# Nanobody design against a SnoaL-like protein from Myxococcia

The target was a SnoaL-like domain-containing protein from Myxococcia, possibly one domain of a longer chain. The site spanned helices and loops bearing both charged and hydrophobic side chains. All structures and binding effects here were computed, and no binder was made or tested.

Target sequence: MTPHATLERFFPAMFASDRETLGTLLAKDVIWHVPPFSAERFPDLESREDVVDFLCGAGDAYYEPGSFSLEVEVQAVEEDRAVVLGLMRATTAKGSPYSNRYAFGFRFRDGAICEVWELLDSVHFESQMGSP

Starting nanobody: EVQLVESGGGLVQPGGSLRLSCVGSGRNVFLYTMGWYRQAPGQEPEFLARINFAEFTEYADSVKGRFTISRDLAKSTVYLQMDYLKPEDTAVYYCNAYMKSRGEEAWGQGTQVTVSS

Predicted structure:
């Protein structure tokens, strides 16, 4: 499977908490680099099981299930690497709207995702999660 | 499998305070919603408070305003600050961890809290 084809399946699977599909797209030894402000609170995710658990669980903790969308603004795929920039929207678990611009870096091995870098505007994130 | 160990129980006078701690260990314990329940002899367990990994909280009406749940994700620890304790707060207090995405639940062994003169 090409990196482009993998990415087309990845974001919908993540937003649907589709554990089976996510398990087919991620390498066994995948590393997920959380945004820097998050790394002070919990560890990086260093296995497929940990990544899948986090992706499915984080949606429930911060956000209303099924409320995610990503509007891709820029995507570049070259050989075994990709970058995706987009506007993420959701409803927070408190019922407030959330939006933020995200950047994702990807590395692929044999068509599976083996490394991810997640970036977002941490000040914008914190201002929205603190709202009543 | 997540393991939970409570501490901080004891004997306290009415109007006093206690802080309970629950240390979790195991894979991805930080993703679990952590909570406190209590059970007095001959009664069903009573939900008190819970806090998810985003630190959103929920309290039972019976303890709202007197009890405060918090967590330290880096230390895998959840706390229950109990203020203005009353004799009716006497019970065994249990820590609970729940991960919805796996349907997994764990309980601690319990810690006794006794409020009396």
């Amino acid at each position: 499977m090409t990196p482009h084809a993998t990415l087309e399946r990845f974001f919908p699977a993540m937003f649907a908490s589709d554990r089976e599909t996510l398990g087919t797209l991620l390498a066994k030894d995948v590393i997920w680099h959380v945004p820097p402000f998050s790394a002070e609170r919990f560890p990086d995710l260093e296995s497929r099981e940990d990544v899948v658990d986090f992706l499915c669980g984080a949606g429930d903790a911060y956000y209303e299930p099924g409320s995610f969308s990503l509007e891709v603004e820029v995507q570049a795929v070259e050989e075994d690497r990709a970058v995706v920039l987009g506007l993420m929207r959701a409803t927070t678990a408190k019922g407030s709207p959330y939006s933020n611009r995200y950047a994702f870096g990807f590395r692929f091995r044999d068509g599976a995702i083996c490394e991810v870098w997640e970036l977002l505007d941490s000040v914008h994130f914190e201002s929205q999660m603190g709202s009543p | 499998e997540v393991q939970l160990v409570e501490s901080g129980g004891g004997l306290v006078q009415p109007g006093g305070s206690l802080r309970l701690s629950c240390v979790g260990s195991g894979r991805n314990v930080f993703l679990y919603t952590m909570g406190w329940y209590r059970q007095a002899p001959g009664q069903e367990p009573e939900f008190l408070a819970r806090i998810n990994f985003a630190e959103f909280t929920e309290y039972a009406d019976s303890v709202k305003g007197r009890f405060t749940i918090s967590r330290d994700l880096a230390k895998s620890t959840v706390y229950l600050q109990m203020d203005y304790l009353k004799p009716e707060d006497t019970a065994v207090y249990y820590c609970n961890a729940y991960m919805k995405s796996r349907g997994e639940e764990a309980w601690g062994q319990g810690t006794q809290v006794t409020v009396s003169s």

Residues were numbered sequentially along each chain, not by an antibody scheme.

## CDR2 and CDR3

The first design put aspartate in place of the binder's Asn52 and tyrosine in place of Phe56. Asn52 had hydrogen-bonded to the backbone of target Ala61, and Phe56 had rested against target Ala93 and Lys94. Predicted binding was reduced. No reliable binding pose emerged, and the effects of the two substitutions could not be separated.

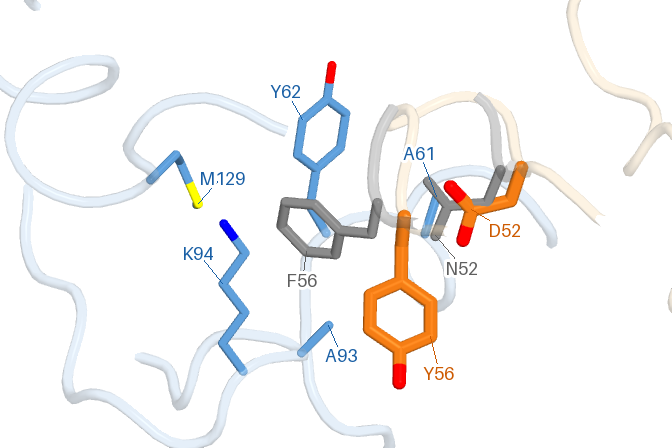
Aspartate in place of Asn52 and tyrosine in place of Phe56 near target Ala61, Tyr62, Ala93 and Lys94, with old side chains gray, new ones orange and target residues blue. Here and below, any dashes link polar atoms that lie close in one sampled model; only those that persist from model to model count as bonds in the text.

Tryptophan in place of Phe56 alone changed the ring lying against target Ala93 and Lys94. Predicted binding was essentially unchanged, so the starting nanobody remained the best design so far. The larger ring also reached target Tyr62, but this may have been offset by the loss of Asn52's hydrogen bond and of binder Phe30's contact with target Pro43.

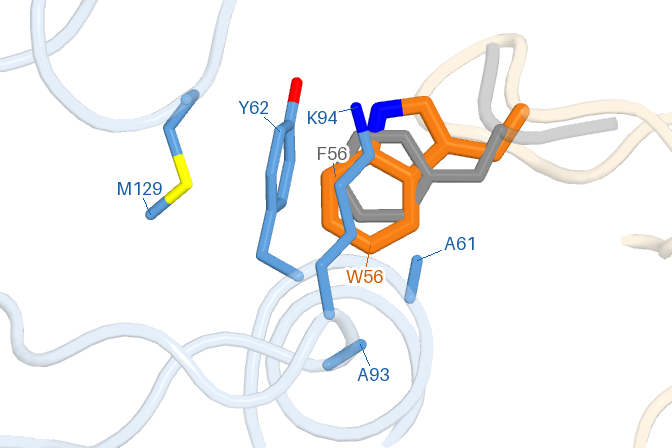
Tryptophan in place of Phe56, with target Tyr62, Ala93 and Lys94.

Next came lysine in place of Phe53, whose ring sat among target Phe42, Phe54, Ala58, Ala61 and Tyr62. This was expected to reduce affinity sharply. The complex could not be modelled with confidence, probably because this hydrophobic patch offered no partner for a buried charge.

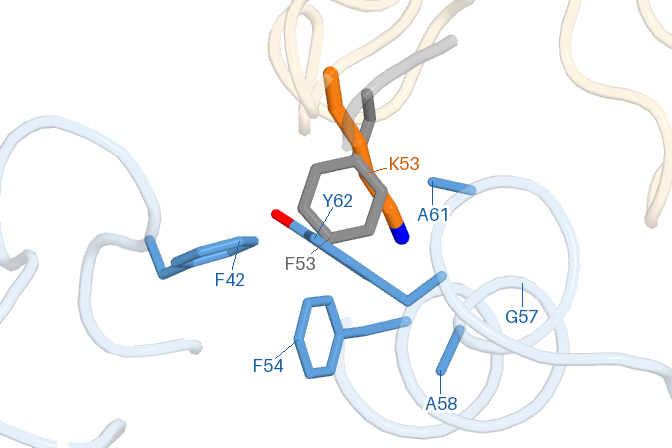
Lysine in place of Phe53, with target Phe42, Phe54, Ala58, Ala61 and Tyr62.

Isoleucine in place of the same Phe53 was paired with histidine in place of Ser101, a CDR3 residue that only grazed target Arg19, Asp53 and Cys56. Predicted binding improved, and both were carried forward. Ile53 touched just target Phe42 and Phe54, while His101 hydrogen-bonded to target Asp60 and the Cys56 backbone. Hydrogen bonds from binder Asn28 to target Asp53 and from Asn52 to target Ala61 disappeared. The histidine's added reach was a plausible source of the gain, but neither substitution was tried alone.

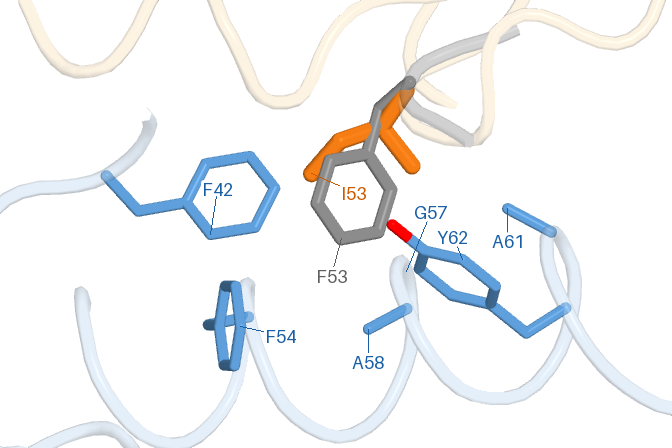
Isoleucine in place of Phe53, with target Phe42, Phe54, Ala58, Ala61 and Tyr62.

Another design had tryptophan in place of Arg102, which formed a salt bridge with target Asp53 while lying near the like-charged target Arg19. A large drop in affinity was predicted. No dependable pose was found, perhaps because the rigid, bulky ring did not fit between these charged residues.

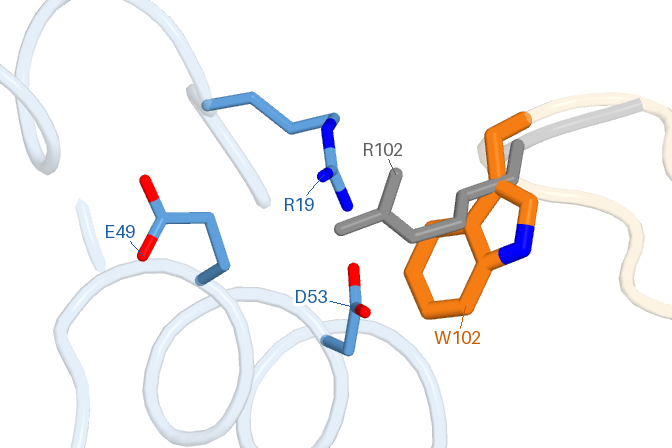
Tryptophan in place of Arg102, laid onto the earlier design's pose, with target Arg19, Glu49 and Asp53.

Methionine in place of Ile53 revisited the contact with target Phe42 and Phe54. The substitution was expected to enhance affinity and joined the best design so far. Met53 kept both neighbours and extended to target Gly57, Ala58 and Ala61. Its longer, unbranched chain probably followed the hydrophobic surface better than isoleucine had.

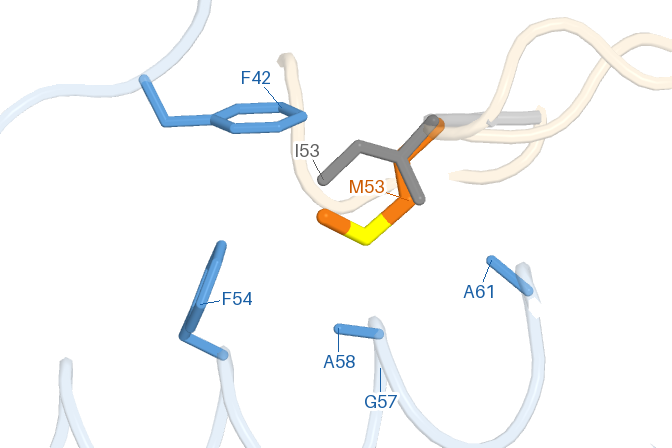
Methionine in place of Ile53, with target Phe42, Phe54, Gly57, Ala58 and Ala61.

## The acidic helix and the Ala93–Lys94 surface

In CDR1, glycine was tried in place of Asn28, which hydrogen-bonded to target Asp50. Predicted binding was reduced. Gly28 made no lasting contact, although binder Arg27 gained a salt bridge to target Asp53. The missing hydrogen bond, a more flexible loop, or both could have been responsible.

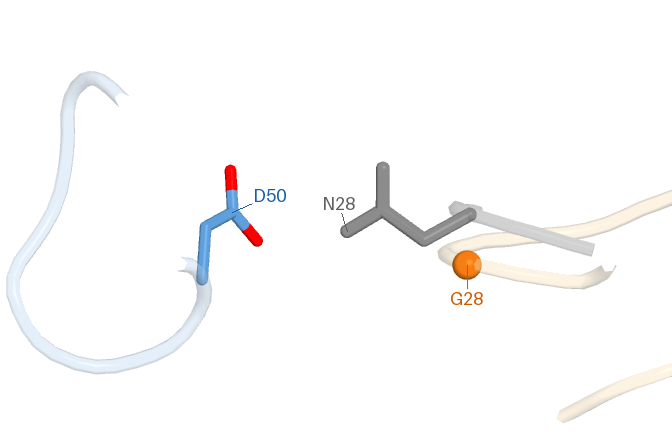
Glycine in place of Asn28, with target Asp50.

Leucine in place of Phe56 removed the aromatic ring beside target Ala93 and Lys94. Predicted binding stayed about level, and phenylalanine was retained. Leu56 touched only Lys94, suggesting that the ring contributed little.

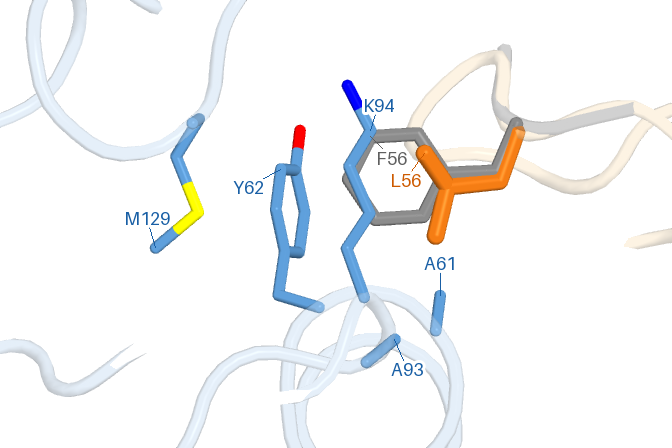
Leucine in place of Phe56, with target Tyr62, Ala93 and Lys94.

Alanine in place of Arg102 shortened the side chain that paired with target Asp53 and approached target Arg19. Predicted binding hardly moved, and arginine stayed. Ala102 scarcely reached either residue. Binder Arg27 picked up a salt bridge to Asp53, while Asn28 lost its hydrogen bond and nearby packing shifted. That new bridge and relief from Arg19's repulsion may have compensated. Tryptophan's earlier effect therefore seemed to reflect bulk more than lost charge.

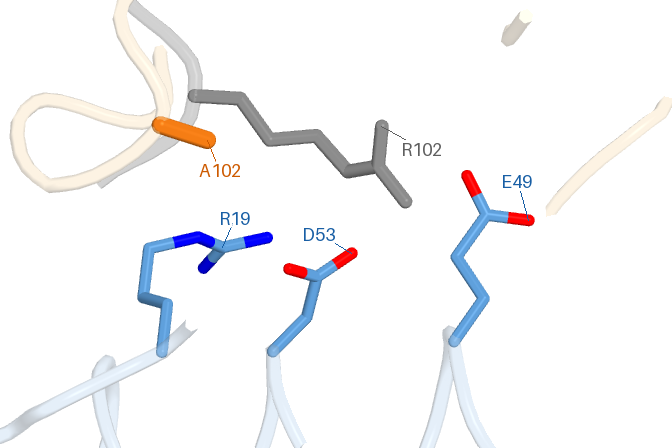
Alanine in place of Arg102, with target Arg19, Glu49 and Asp53.

Back in CDR1, one design carried tyrosine in place of Leu31, which lay against target Asp53 and Phe54. Predicted binding was improved, making this the best design so far. Tyr31 spanned target Pro43, Leu45, Asp50 and Asp53, and binder Arg27 gained a salt bridge to Asp53. Asn28's hydrogen bond was lost, as were Met53's contacts with target Phe42 and Ala61. A broad ring with a polar tip probably suited this boundary between hydrophobic loop and acidic helix.

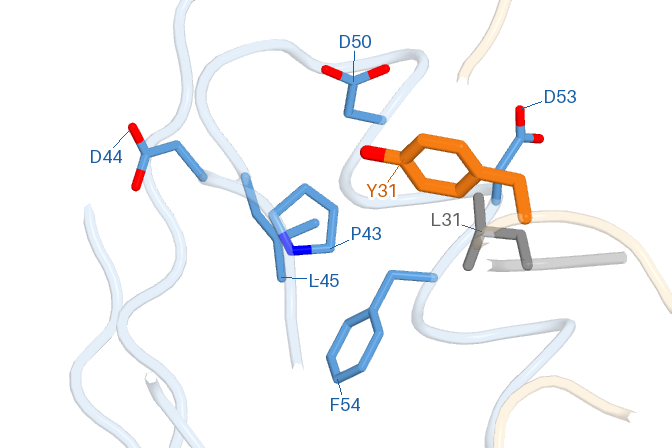
Tyrosine in place of Leu31, with target Pro43, Leu45, Asp50, Asp53 and Phe54.

Tryptophan in place of Phe56 was then repeated in this background, where the phenylalanine only brushed target Ala61 and Met129. No real change in affinity was predicted, and it was not adopted. Trp56 again met target Tyr62, Ala93 and Lys94, so extra contact there appeared to be worth little.

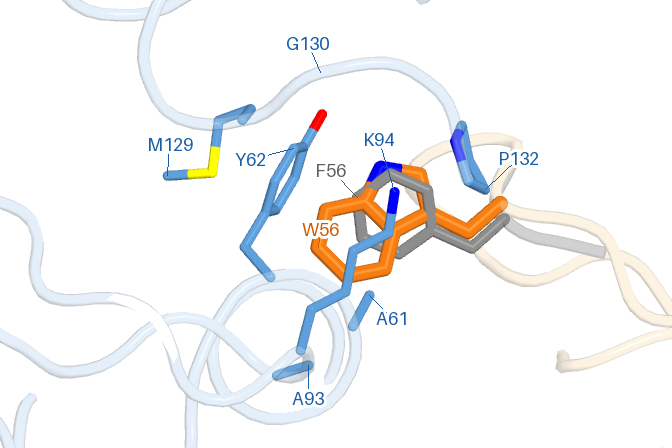
Tryptophan in place of Phe56 in the Tyr31 background, with target Ala61, Tyr62, Ala93, Lys94 and Met129.

## Around target Asp53 and Phe42

In CDR3, arginine was introduced in place of Met99, which lay against target Asp53. Predicted binding was greatly reduced. With no trustworthy pose, the cause was uncertain. Although the aspartate offered an opposite charge, another arginine may have been crowded or repelled by target Arg19 and the binder's Arg102.

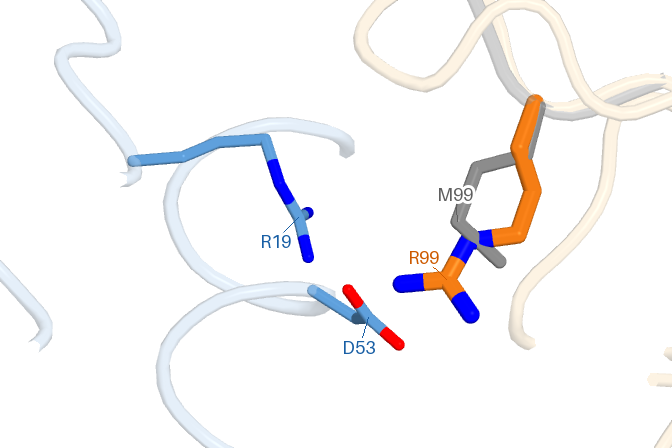
Arginine in place of Met99, laid onto the earlier design's pose, with target Arg19 and Asp53.

Leucine in place of Phe30 came together with glutamine in place of Asn52. Phe30 had nestled against target Phe42, Pro43 and Phe54, and Asn52 against target Ala61. The pair was expected to reduce affinity substantially. The binder's placement became uncertain, which could have reflected lost aromatic packing, a poor fit for the longer amide, or both.

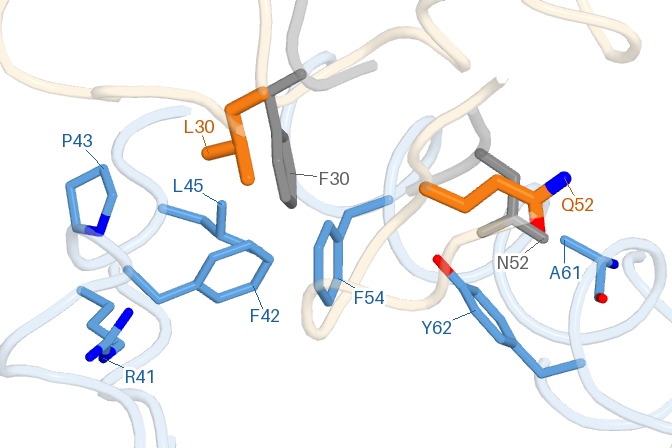
Leucine in place of Phe30 and glutamine in place of Asn52, with target Phe42, Pro43, Phe54 and Ala61.

Lysine in place of Arg27 was combined with glutamate in place of Phe30. Arg27 had touched target Glu49 and formed salt bridges with Asp50 and Asp53, while Phe30 covered target Phe42, Pro43 and Phe54. Predicted binding fell steeply. Lys27 kept the Asp50 bridge but not the one to Asp53, and Glu30 made no stable contact. Binder Tyr31 shifted toward target Phe42, and Asn28 regained its hydrogen bonds. Glutamate seemed ill suited to a hydrophobic patch beside an acidic helix, though lysine may have shared the cost.

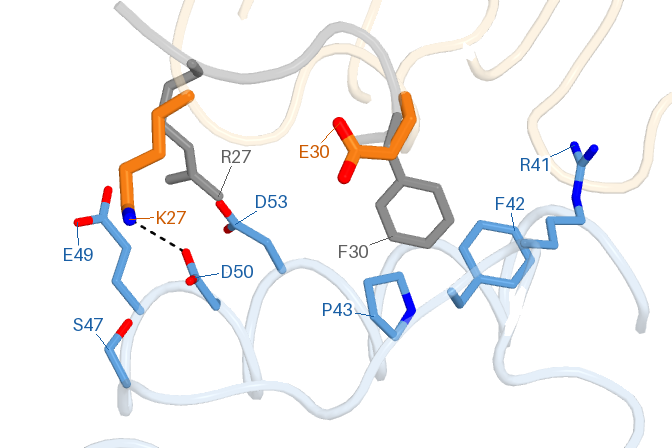
Lysine in place of Arg27 and glutamate in place of Phe30, with target Phe42, Pro43, Glu49, Asp50 and Asp53.

Leucine in place of Arg27 removed the charge paired with target Asp50 and Asp53. This was expected to reduce affinity. Leu27 found no consistent partner, presumably because a shorter, neutral chain could not engage the acidic surface.

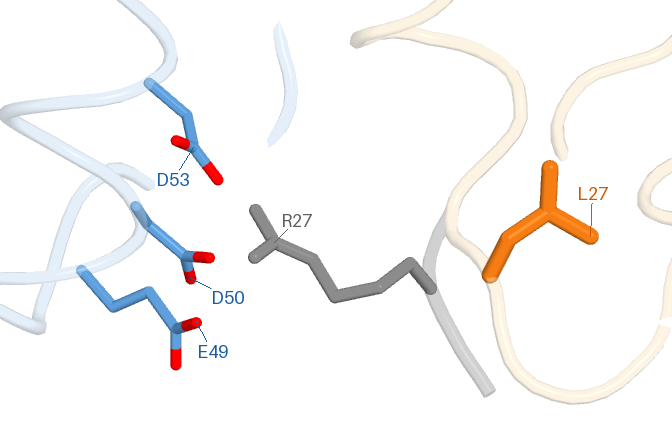
Leucine in place of Arg27, with target Glu49, Asp50 and Asp53.

## What the predictions favored

The best design overall carried Tyr31, Met53 and His101. Its predicted binding was greatly improved over the start, and its interface was modelled with confidence.

Final nanobody: EVQLVESGGGLVQPGGSLRLSCVGSGRNVFYYTMGWYRQAPGQEPEFLARINMAEFTEYADSVKGRFTISRDLAKSTVYLQMDYLKPEDTAVYYCNAYMKHRGEEAWGQGTQVTVSS

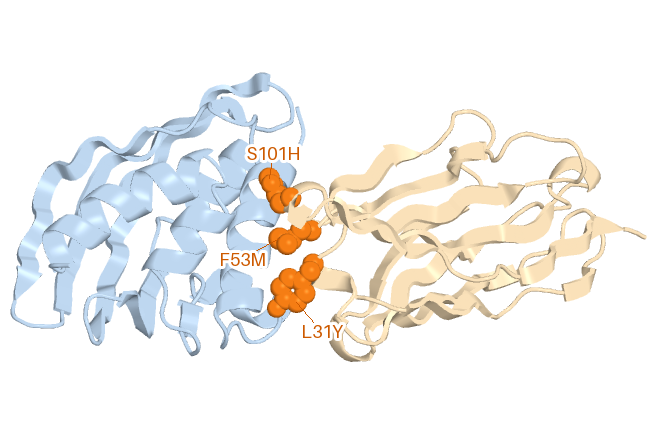
The final complex, with the target pale blue, the binder pale orange and the side chains that differ from the start as orange spheres.

Along the target's acidic helix, the predictions favored arginine at binder position 27, facing Asp50 and Asp53, and tyrosine at 31, bridging to the Pro43–Leu45 loop. Over the hydrophobic patch around target Phe54, they favored flexible, nonpolar methionine at 53. Phenylalanine at 30, asparagine at 52 and histidine at 101, the last bonding to target Cys56 and Asp60, also belonged to the preferred design, though each was varied only alongside another substitution.

Position 56 tolerated hydrophobic side chains of different sizes, and 102 accepted alanine as well as arginine. The predictions argued against charge on the hydrophobic patch, glycine at 28, leucine at 27, arginine in place of Met99 and a bulky ring at 102.